The nanobody in this design series covered a patch on an SsgA family sporulation and cell division regulator from Streptomycetaceae. The patch took in a polar loop, a tryptophan on a nearby strand and a leucine in a second loop. All structures here were computed, and every effect on binding came from calculation rather than experiment.

Target sequence: MTTTFPQNLIDLTDGDNSVSVRALGPHPTEPGCFDAEIVVRTSFVTGRLWLFLSPRRLAEWRTTLDALAAGHDTTWMEPDSGPSFGIRLWGERECPEVVIEDESLSMVTVTVPIGLEADWLDEQRRLLQAFTETHGTGHG

Starting nanobody: QVQLVETGGGLVQPGGSLRLSCTASGFTVSSAVMTWYRQAPGKQRELVAVINSRDGSTNYTDSVRGRFTISRDNTKNMVYLQMNSLKPEDTAVYYCNVIGGSSWGQGTQVTVSS

Backbone model:
Amino acid sequence: MTTTFPQNLIDLTDGDNSVSVRALGPHPTEPGCFDAEIVVRTSFVTGRLWLFLSPRRLAEWRTTLDALAAGHDTTWMEPDSGPSFGIRLWGERECPEVVIEDESLSMVTVTVPIGLEADWLDEQRRLLQAFTETHGTGHG
Amino acid sequence: QVQLVETGGGLVQPGGSLRLSCTASGFTVSSAVMTWYRQAPGKQRELVAVINSRDGSTNYTDSVRGRFTISRDNTKNMVYLQMNSLKPEDTAVYYCNVIGGSSWGQGTQVTVSS
């Protein structure tokens, strides 16, 4: 199969609100890495935030999905330079919330409530598996 | 071989201006998200400005917004940082890179003092 970009790594949606992470193409200087973006779409806000995807960050996302399956709130891409991506399983609206922080430039935080279906974790695991199989990163 | 060469730094009075230049080789600036970072003594390197590859849109850390401008010249494979209204707090070594890149130049020293 040929590689097609953009390709979703994360796709969280309830039909009204969505947060996705998609790879835009191979990174121009770092082998095995990708240019990517976080995309927020709601009826009120649309936003995009650049993201660097490395083999390490992909492995950390797998670990994050395991922690979510165990019932823990998580933050992917721990605070350093760059964005962070948090998931609260039981947010203020008593539904899952995705928390995105731009901790490098704007310092803006966006919290998106999303009424996720029961099988949402399995879908995210499927997306990660498909991504790693397409790009040969599942062994790293 | 990926290389970044930064020039244009120097000593300047508060309120002054400098223009930094970055010459990139081993990759094409027009296809990359290009950045400027700075590192003050005793501090971590911080992102200052970014210019997006697709639409040329720019963004800045709050402390420099309105004073600094990132730009690029795709025909020369160069990136620039125009720094106006300089403050002592801008004193640092400035580096350019592709965002996420692991190859670094030597940087260029900017010193703002009266």
């Amino acid at each position: 199969m040929t590689t097609t970009f953009p390709q979703n790594l994360i796709d969280l949606t309830d039909g009204d609100n969505s947060v996705s992470v998609r790879a835009l193409g191979p990174h121009p200087t770092e082998p095995g890495c990708f240019d990517a973006e976080i995309v927020v779409r709601t009826s009120f806000v649309t936003g995009r935030l650049w993201l660097f995807l490395s083999p390490r960050r992909l492995a950390e996302w797998r670990t994050t999905l395991d922690a979510l399956a165990a019932g823990h709130d998580t933050t992917w891409m721990e605070p350093d330079s760059g964005p962070s991506f948090g998931i609260r399983l039981w947010g203020e609206r008593e539904c899952p919330e995705v928390v995105i922080e731009d901790e490098s430039l704007s310092m803006v935080t966006v919290t998106v409530p999303i009424g996720l279906e029961a099988d949402w974790l399995d879908e995210q695991r499927r997306l990660l598996q498909a991504f790693t199989e397409t790009h040969g990163t599942g062994h790293g | 071989q990926v290389q970044l060469v930064e020039t244009g730094g120097g000593l300047v009075q508060p309120g002054g201006s400098l223009r930094l230049s970055c010459t990139a080789s081993g990759f094409t600036v027009s296809s990359a998200v290009m950045t400027w970072y700075r590192q003050a003594p005793g501090k971590q390197r911080e992102l200052v400005a970014v210019i997006n590859s697709r639409d040329g849109s720019t963004n800045y850390t709050d402390s420099v917004r309105g004073r600094f401008t990132i730009s690029r010249d795709n025909t020369k494979n160069m990136v620039y940082l125009q720094m106006n209204s300089l403050k002592p707090e801008d004193t640092a070594v400035y580096y350019c890179n592709v965002i996420g890149g692991s190859s670094w130049g030597q940087g260029t020293q900017v010193t703002v003092s009266s």

Residues are numbered sequentially along each chain, not by an antibody scheme. At the outset, the binder's Val2, Phe27 and Val98 rested against target Thr29, while its CDR3 loop hydrogen-bonded to His27 and Glu30. Binder Val33 and Ile99 lay against target Trp50, and binder Leu47 and Asn59 against Leu105. Each candidate was built from and compared with the parent sequence, meaning the best design up to that point.

## Methionine at 99, histidine at 101

With methionine in place of Ile99 and histidine in place of Gly101, both in CDR3, the binder was expected to bind about as tightly as before. Met99 kept the backbone hydrogen bond to target His27 and the contact with Trp50. His101 hydrogen-bonded to Thr29 and Glu30, which glycine had only grazed, but these bonds brought no net gain. The parent sequence stayed.

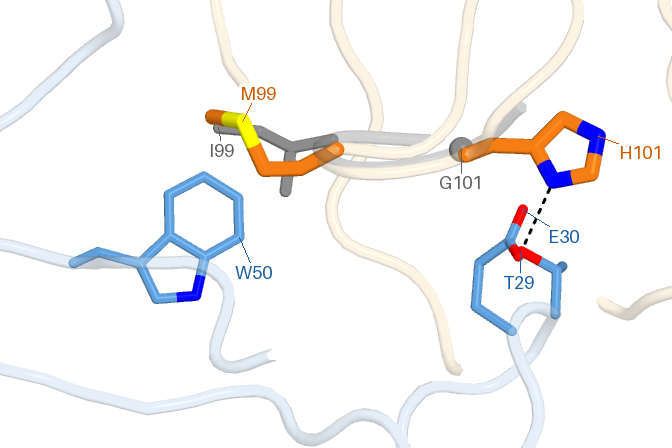
Binder Met99 and His101 near target Thr29, Glu30 and Trp50, with old side chains in gray, new ones in orange and target residues in blue. Dashes in these pictures mark polar contacts in a single prediction; the text counts only contacts that most of the models share.

## Phenylalanine at 101

The bottom line on phenylalanine in place of Gly101 was poorer predicted binding. Glycine had brushed target His27, Thr29 and Glu30, whereas the variant could not be placed reliably. A hydrophobic ring may have been a poor match for this polar loop.

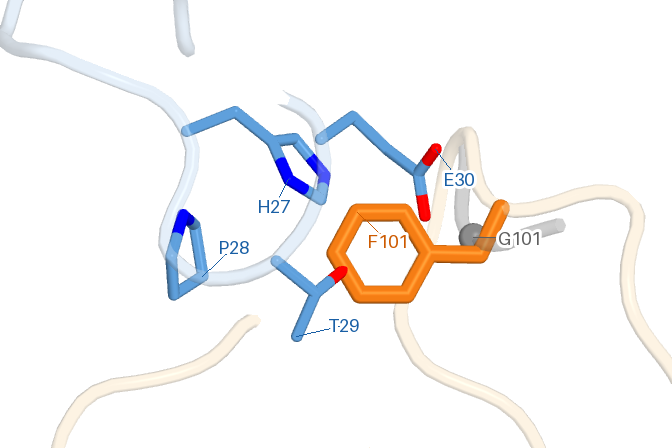
Phenylalanine in place of Gly101, overlaid on the parent's pose beside target His27, Pro28, Thr29 and Glu30.

## Aspartate at 31

With aspartate in place of Ser31 in CDR1, modelled recognition of the target was poorer than in the parent sequence. The serine had only skimmed target Pro28, and the variant's position was uncertain, so the contacts did not explain the loss.

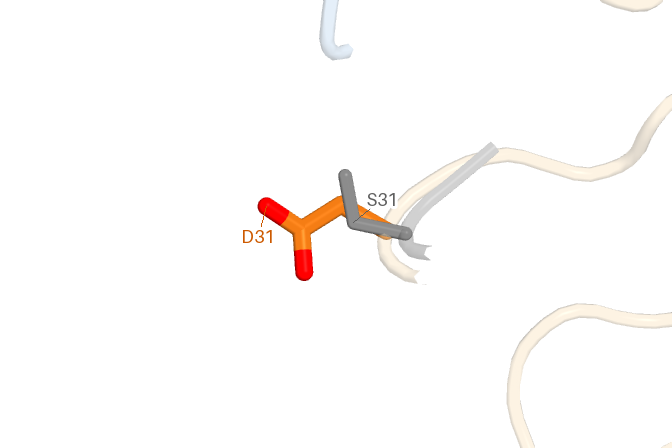
Aspartate in place of Ser31, with no target residue close enough to be drawn.

## Aspartate at 102

Aspartate in place of Ser102 in CDR3 was computed to weaken binding. Serine had hydrogen-bonded to target Glu30 through both backbone and side chain. The new geometry was unresolved, but repulsion between two carboxylates was a plausible cause.

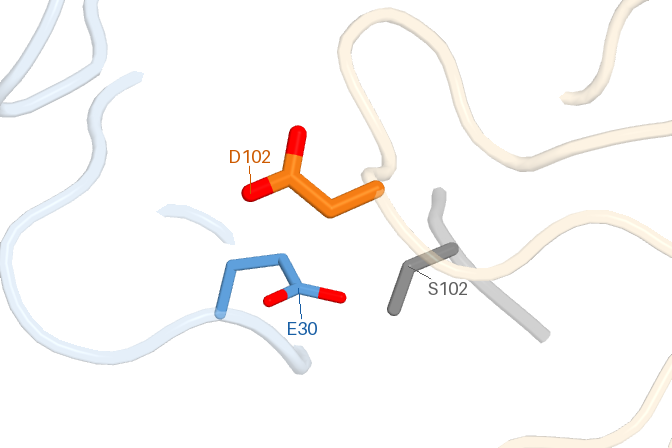
Aspartate in place of Ser102, beside target Glu30.

## Threonine at 98, alanine at 100

Threonine in place of Val98, together with alanine in place of Gly100, left predicted affinity diminished. Valine had sat against target His27 and Thr29, and glycine had lightly touched His27, Glu30, Trp50 and Phe52. No dependable model of the complex emerged, and neither CDR3 mutation could be blamed alone.

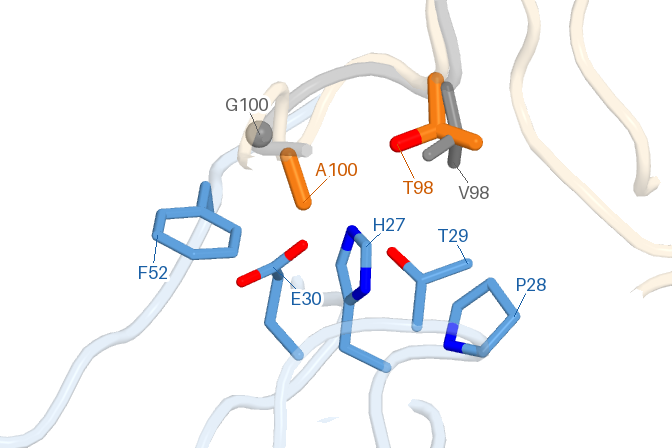
Binder Thr98 and Ala100, overlaid on the parent's pose near target His27, Pro28, Thr29, Glu30 and Phe52.

## Leucine at 99, aspartate at 100

The candidate with leucine in place of Ile99 and aspartate in place of Gly100 was predicted to bind worse and was dropped. Whether the contacts from position 99 to target His27 and Trp50 survived was unclear. Leucine was a conservative swap, while aspartate may have put an unwelcome charge near Glu30.

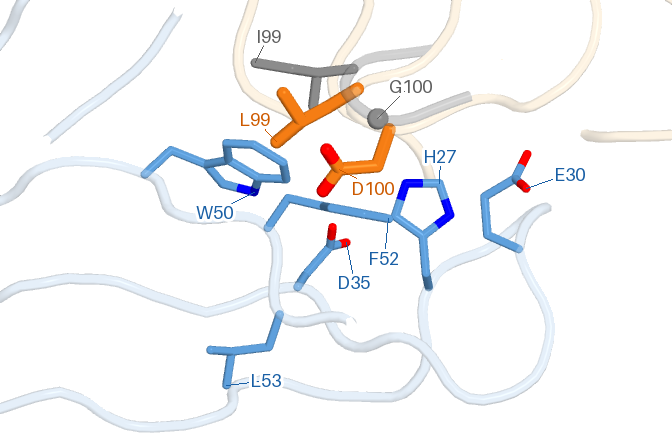
Binder Leu99 and Asp100, overlaid on the parent's pose near target His27, Glu30, Asp35, Trp50 and Phe52.

## Asparagine at 101

With asparagine in place of Gly101, the binder was expected to bind less tightly. Asparagine could in principle hydrogen-bond to target Thr29 or Glu30, as histidine had, but it yielded no trustworthy placement. Polarity alone was apparently not enough to replace this glycine.

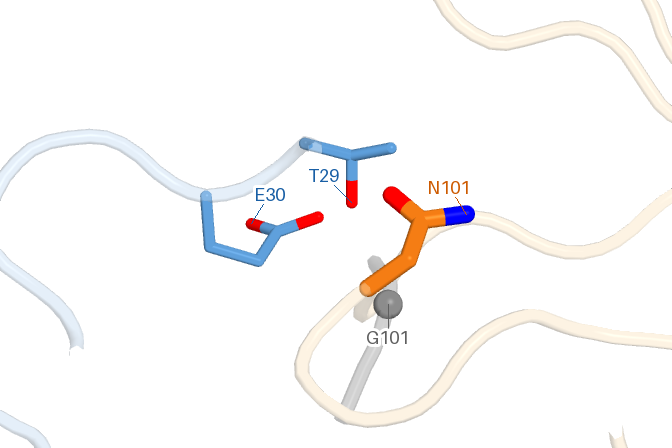
Asparagine in place of Gly101, overlaid on the parent's pose beside target Thr29 and Glu30.

## Leucine at 32, proline at 33

Leucine in place of Ala32 and proline in place of Val33 came down to poorer predicted binding. These CDR1 residues had grazed target Pro28 and leaned on Trp50, respectively, and their replacements could not be located with confidence. Either leucine's bulk or proline's rigid backbone could have disturbed the loop.

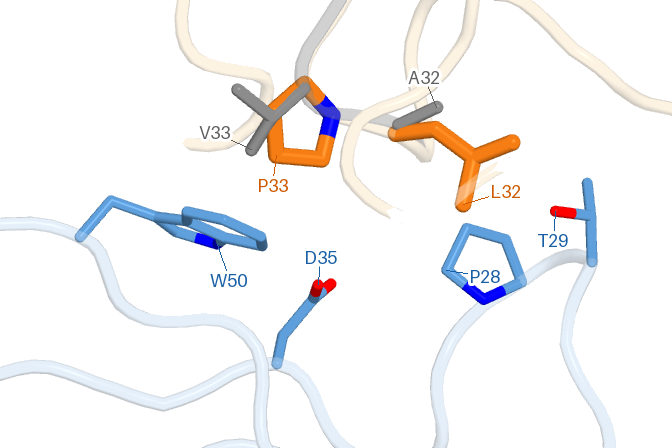
Binder Leu32 and Pro33, overlaid on the parent's pose near target Pro28, Thr29, Asp35 and Trp50.

## Threonine at 31, leucine at 101

In the candidate with threonine in place of Ser31 and leucine in place of Gly101, computed recognition fell below that of the parent sequence. Both original residues had made only glancing contact with the target's polar loop, and the new arrangement was uncertain. Leucine may have shared phenylalanine's mismatch, though it was not tested alone.

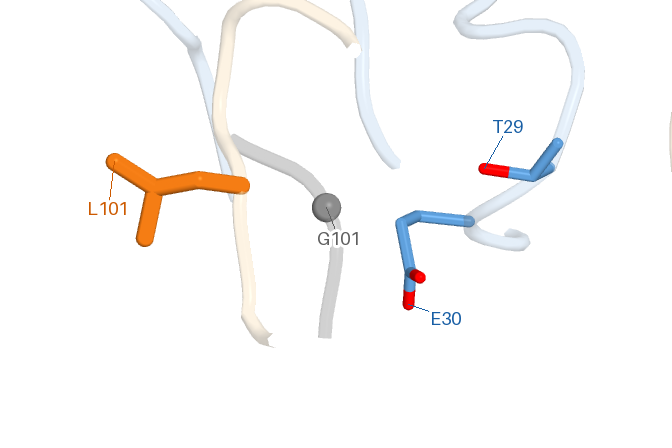
Leucine in place of Gly101, beside target Thr29 and Glu30.

## Alanine at 102

For alanine in place of Ser102, computed binding was roughly unaltered. Alanine lacks the hydroxyl that had bonded to target Glu30, so that bond may have mattered little. The variant's placement was unreliable, however, which left this reading tentative. The parent sequence was retained.

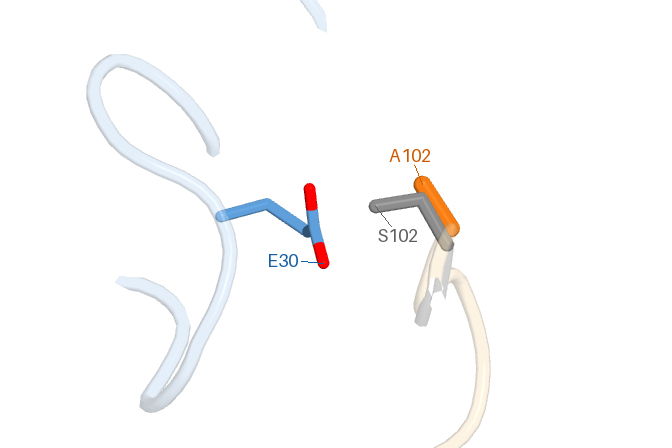
Alanine in place of Ser102, beside target Glu30.

## Proline at 100, aspartate at 101

Proline in place of Gly100 with aspartate in place of Gly101 diminished predicted affinity. Both glycines had lain lightly against target His27 and Glu30, and the variant found no convincing position. Stiffening CDR3, adding an acid near Glu30, or both could have been responsible.

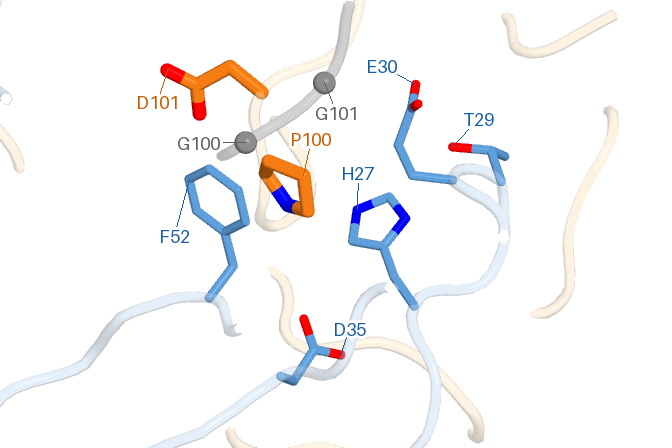
Binder Pro100 and Asp101 near target His27, Thr29, Glu30, Asp35 and Phe52.

## Aspartate at 52

The candidate with aspartate in place of Asn52 in CDR2 was predicted to bind better and became the parent sequence. Asparagine had made no consistent target contact. Aspartate, nearly the same shape but negatively charged, formed a salt bridge with target Arg48 and both hydrogen-bonded to and rested against Trp50.

Elsewhere, binder Arg54 gained a salt bridge to target Asp35, binder Val50 met target Trp50, and binder Phe27 reached Pro28. The new charge pair seemed to have settled CDR2 against the target's strands.

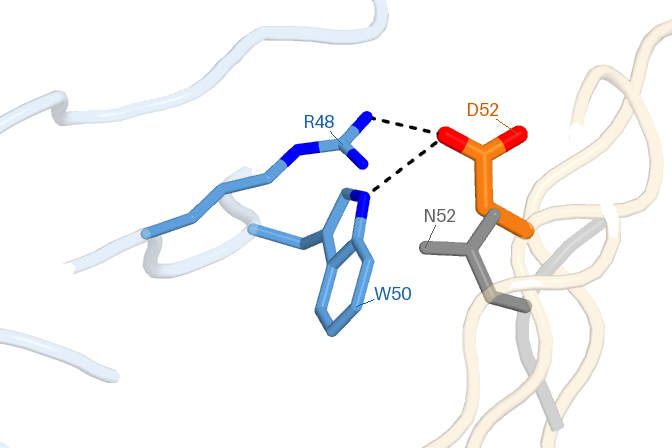
Aspartate in place of Asn52, beside target Arg48 and Trp50.

## Threonine at 98

With threonine in place of Val98, the binder was expected to bind more tightly, and the mutation was carried forward. Valine had lain against target His27, Pro28 and Thr29. Threonine, similar in shape, kept the first two contacts and hydrogen-bonded to Thr29, while binder Val33 gained a backbone hydrogen bond to Asp35.

The earlier loss with Thr98 may therefore have come from its companion, Ala100, although that candidate also lacked Asp52.

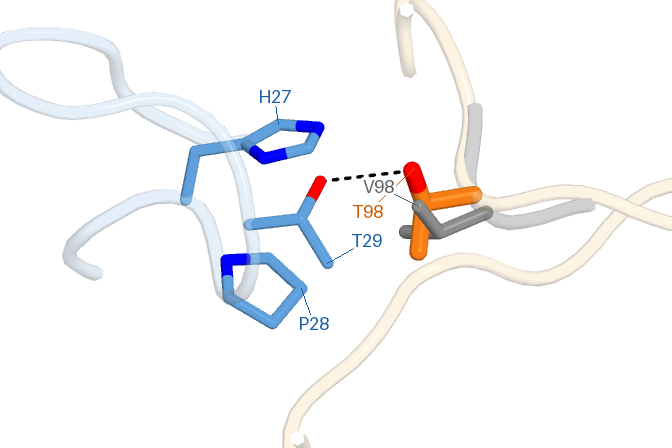
Threonine in place of Val98, beside target His27, Pro28 and Thr29.

## Tyrosine at 27, aspartate at 101

The verdict on tyrosine in place of Phe27 in CDR1, with aspartate in place of Gly101, was far poorer predicted binding. The binder's phenylalanine had pressed against target Pro28 and Thr29, and the variant could not be positioned reliably. Aspartate near Glu30 was again a suspect, but tyrosine's added hydroxyl could not be ruled out.

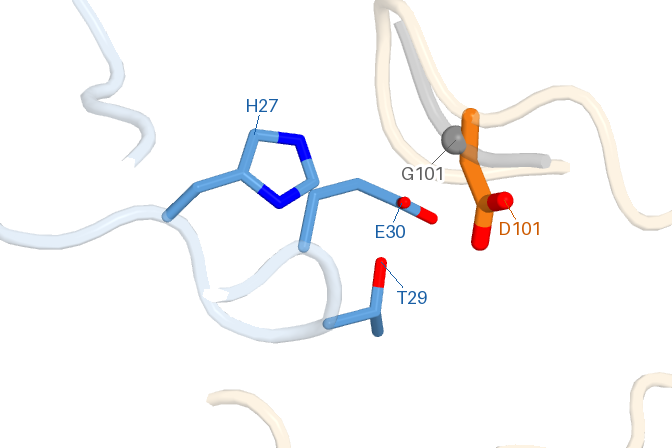
Aspartate in place of Gly101, overlaid on the parent's pose beside target His27, Thr29 and Glu30.

## Isoleucine at 50, leucine at 99

With isoleucine in place of Val50 in CDR2 and leucine in place of Ile99, modelled recognition improved, giving a new parent sequence. The contacts were unchanged: both residues lay against target Trp50, and position 99 still touched Leu51 and bonded to His27 through its backbone. A snugger hydrophobic fit around the tryptophan was plausible, but neither mutation could claim sole credit.

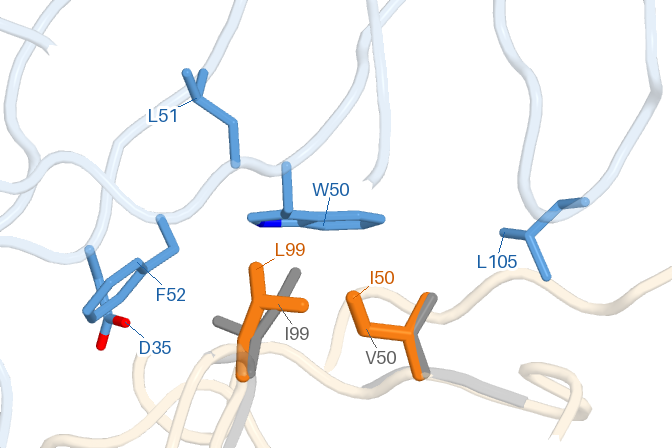
Binder Ile50 and Leu99 near target Asp35, Trp50, Leu51, Phe52 and Leu105.

## Lysine at 100

Lysine in place of Gly100 was computed to weaken binding greatly and was discarded. Glycine had just brushed target His27, Glu30 and Phe52. Lysine might have paired with Glu30, yet no credible complex emerged. Alanine, aspartate and proline here had also appeared in losing candidates, suggesting a need for glycine's small size or flexibility.

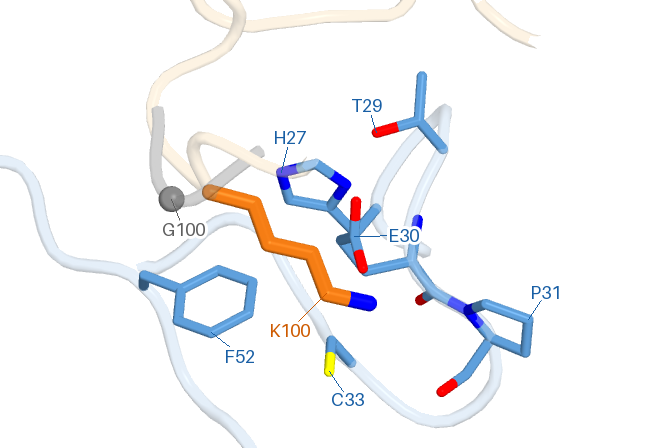
Lysine in place of Gly100, overlaid on the parent's pose near target His27, Thr29, Glu30 and Phe52.

## What this target wants from a binder

The best design carried Ile50, Asp52, Thr98 and Leu99. It was predicted to bind far better than the starting nanobody, with a confidently modelled interface.

Final nanobody: QVQLVETGGGLVQPGGSLRLSCTASGFTVSSAVMTWYRQAPGKQRELVAIIDSRDGSTNYTDSVRGRFTISRDNTKNMVYLQMNSLKPEDTAVYYCNTLGGSSWGQGTQVTVSS

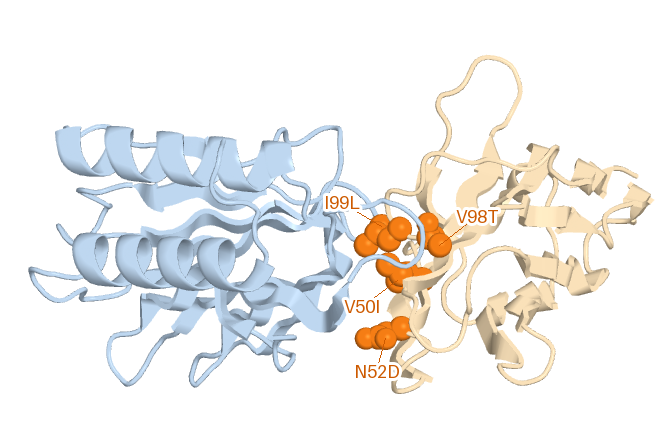
The final complex, with the target in pale blue, the binder in pale orange and the mutated side chains as orange spheres.

The predictions favored hydrophobic side chains around target Trp50, supplied by binder Val33, Ile50 and Leu99, with complementary charges alongside. Binder Asp52 and Asp55 paired with target Arg48, and binder Arg54 with Asp35. Binder Leu47, Asn59 and Thr61 covered target Leu105, though those positions were never varied.

At the target's polar loop, the predictions favored a small hydrogen-bonding side chain at binder position 98, facing Thr29. Binder Phe27 lay against Pro28 and Thr29, and the backbones of Leu99 and Ser102 held His27 and Glu30.

They also favored keeping the binder's glycines at 100 and 101, where only histidine at 101, alongside Met99, was tolerated, and leaving CDR1 unchanged. Acidic residues at 100 to 102 were best avoided: aspartate raised predicted affinity when it faced target Arg48, but every candidate that placed it near Glu30 fared worse.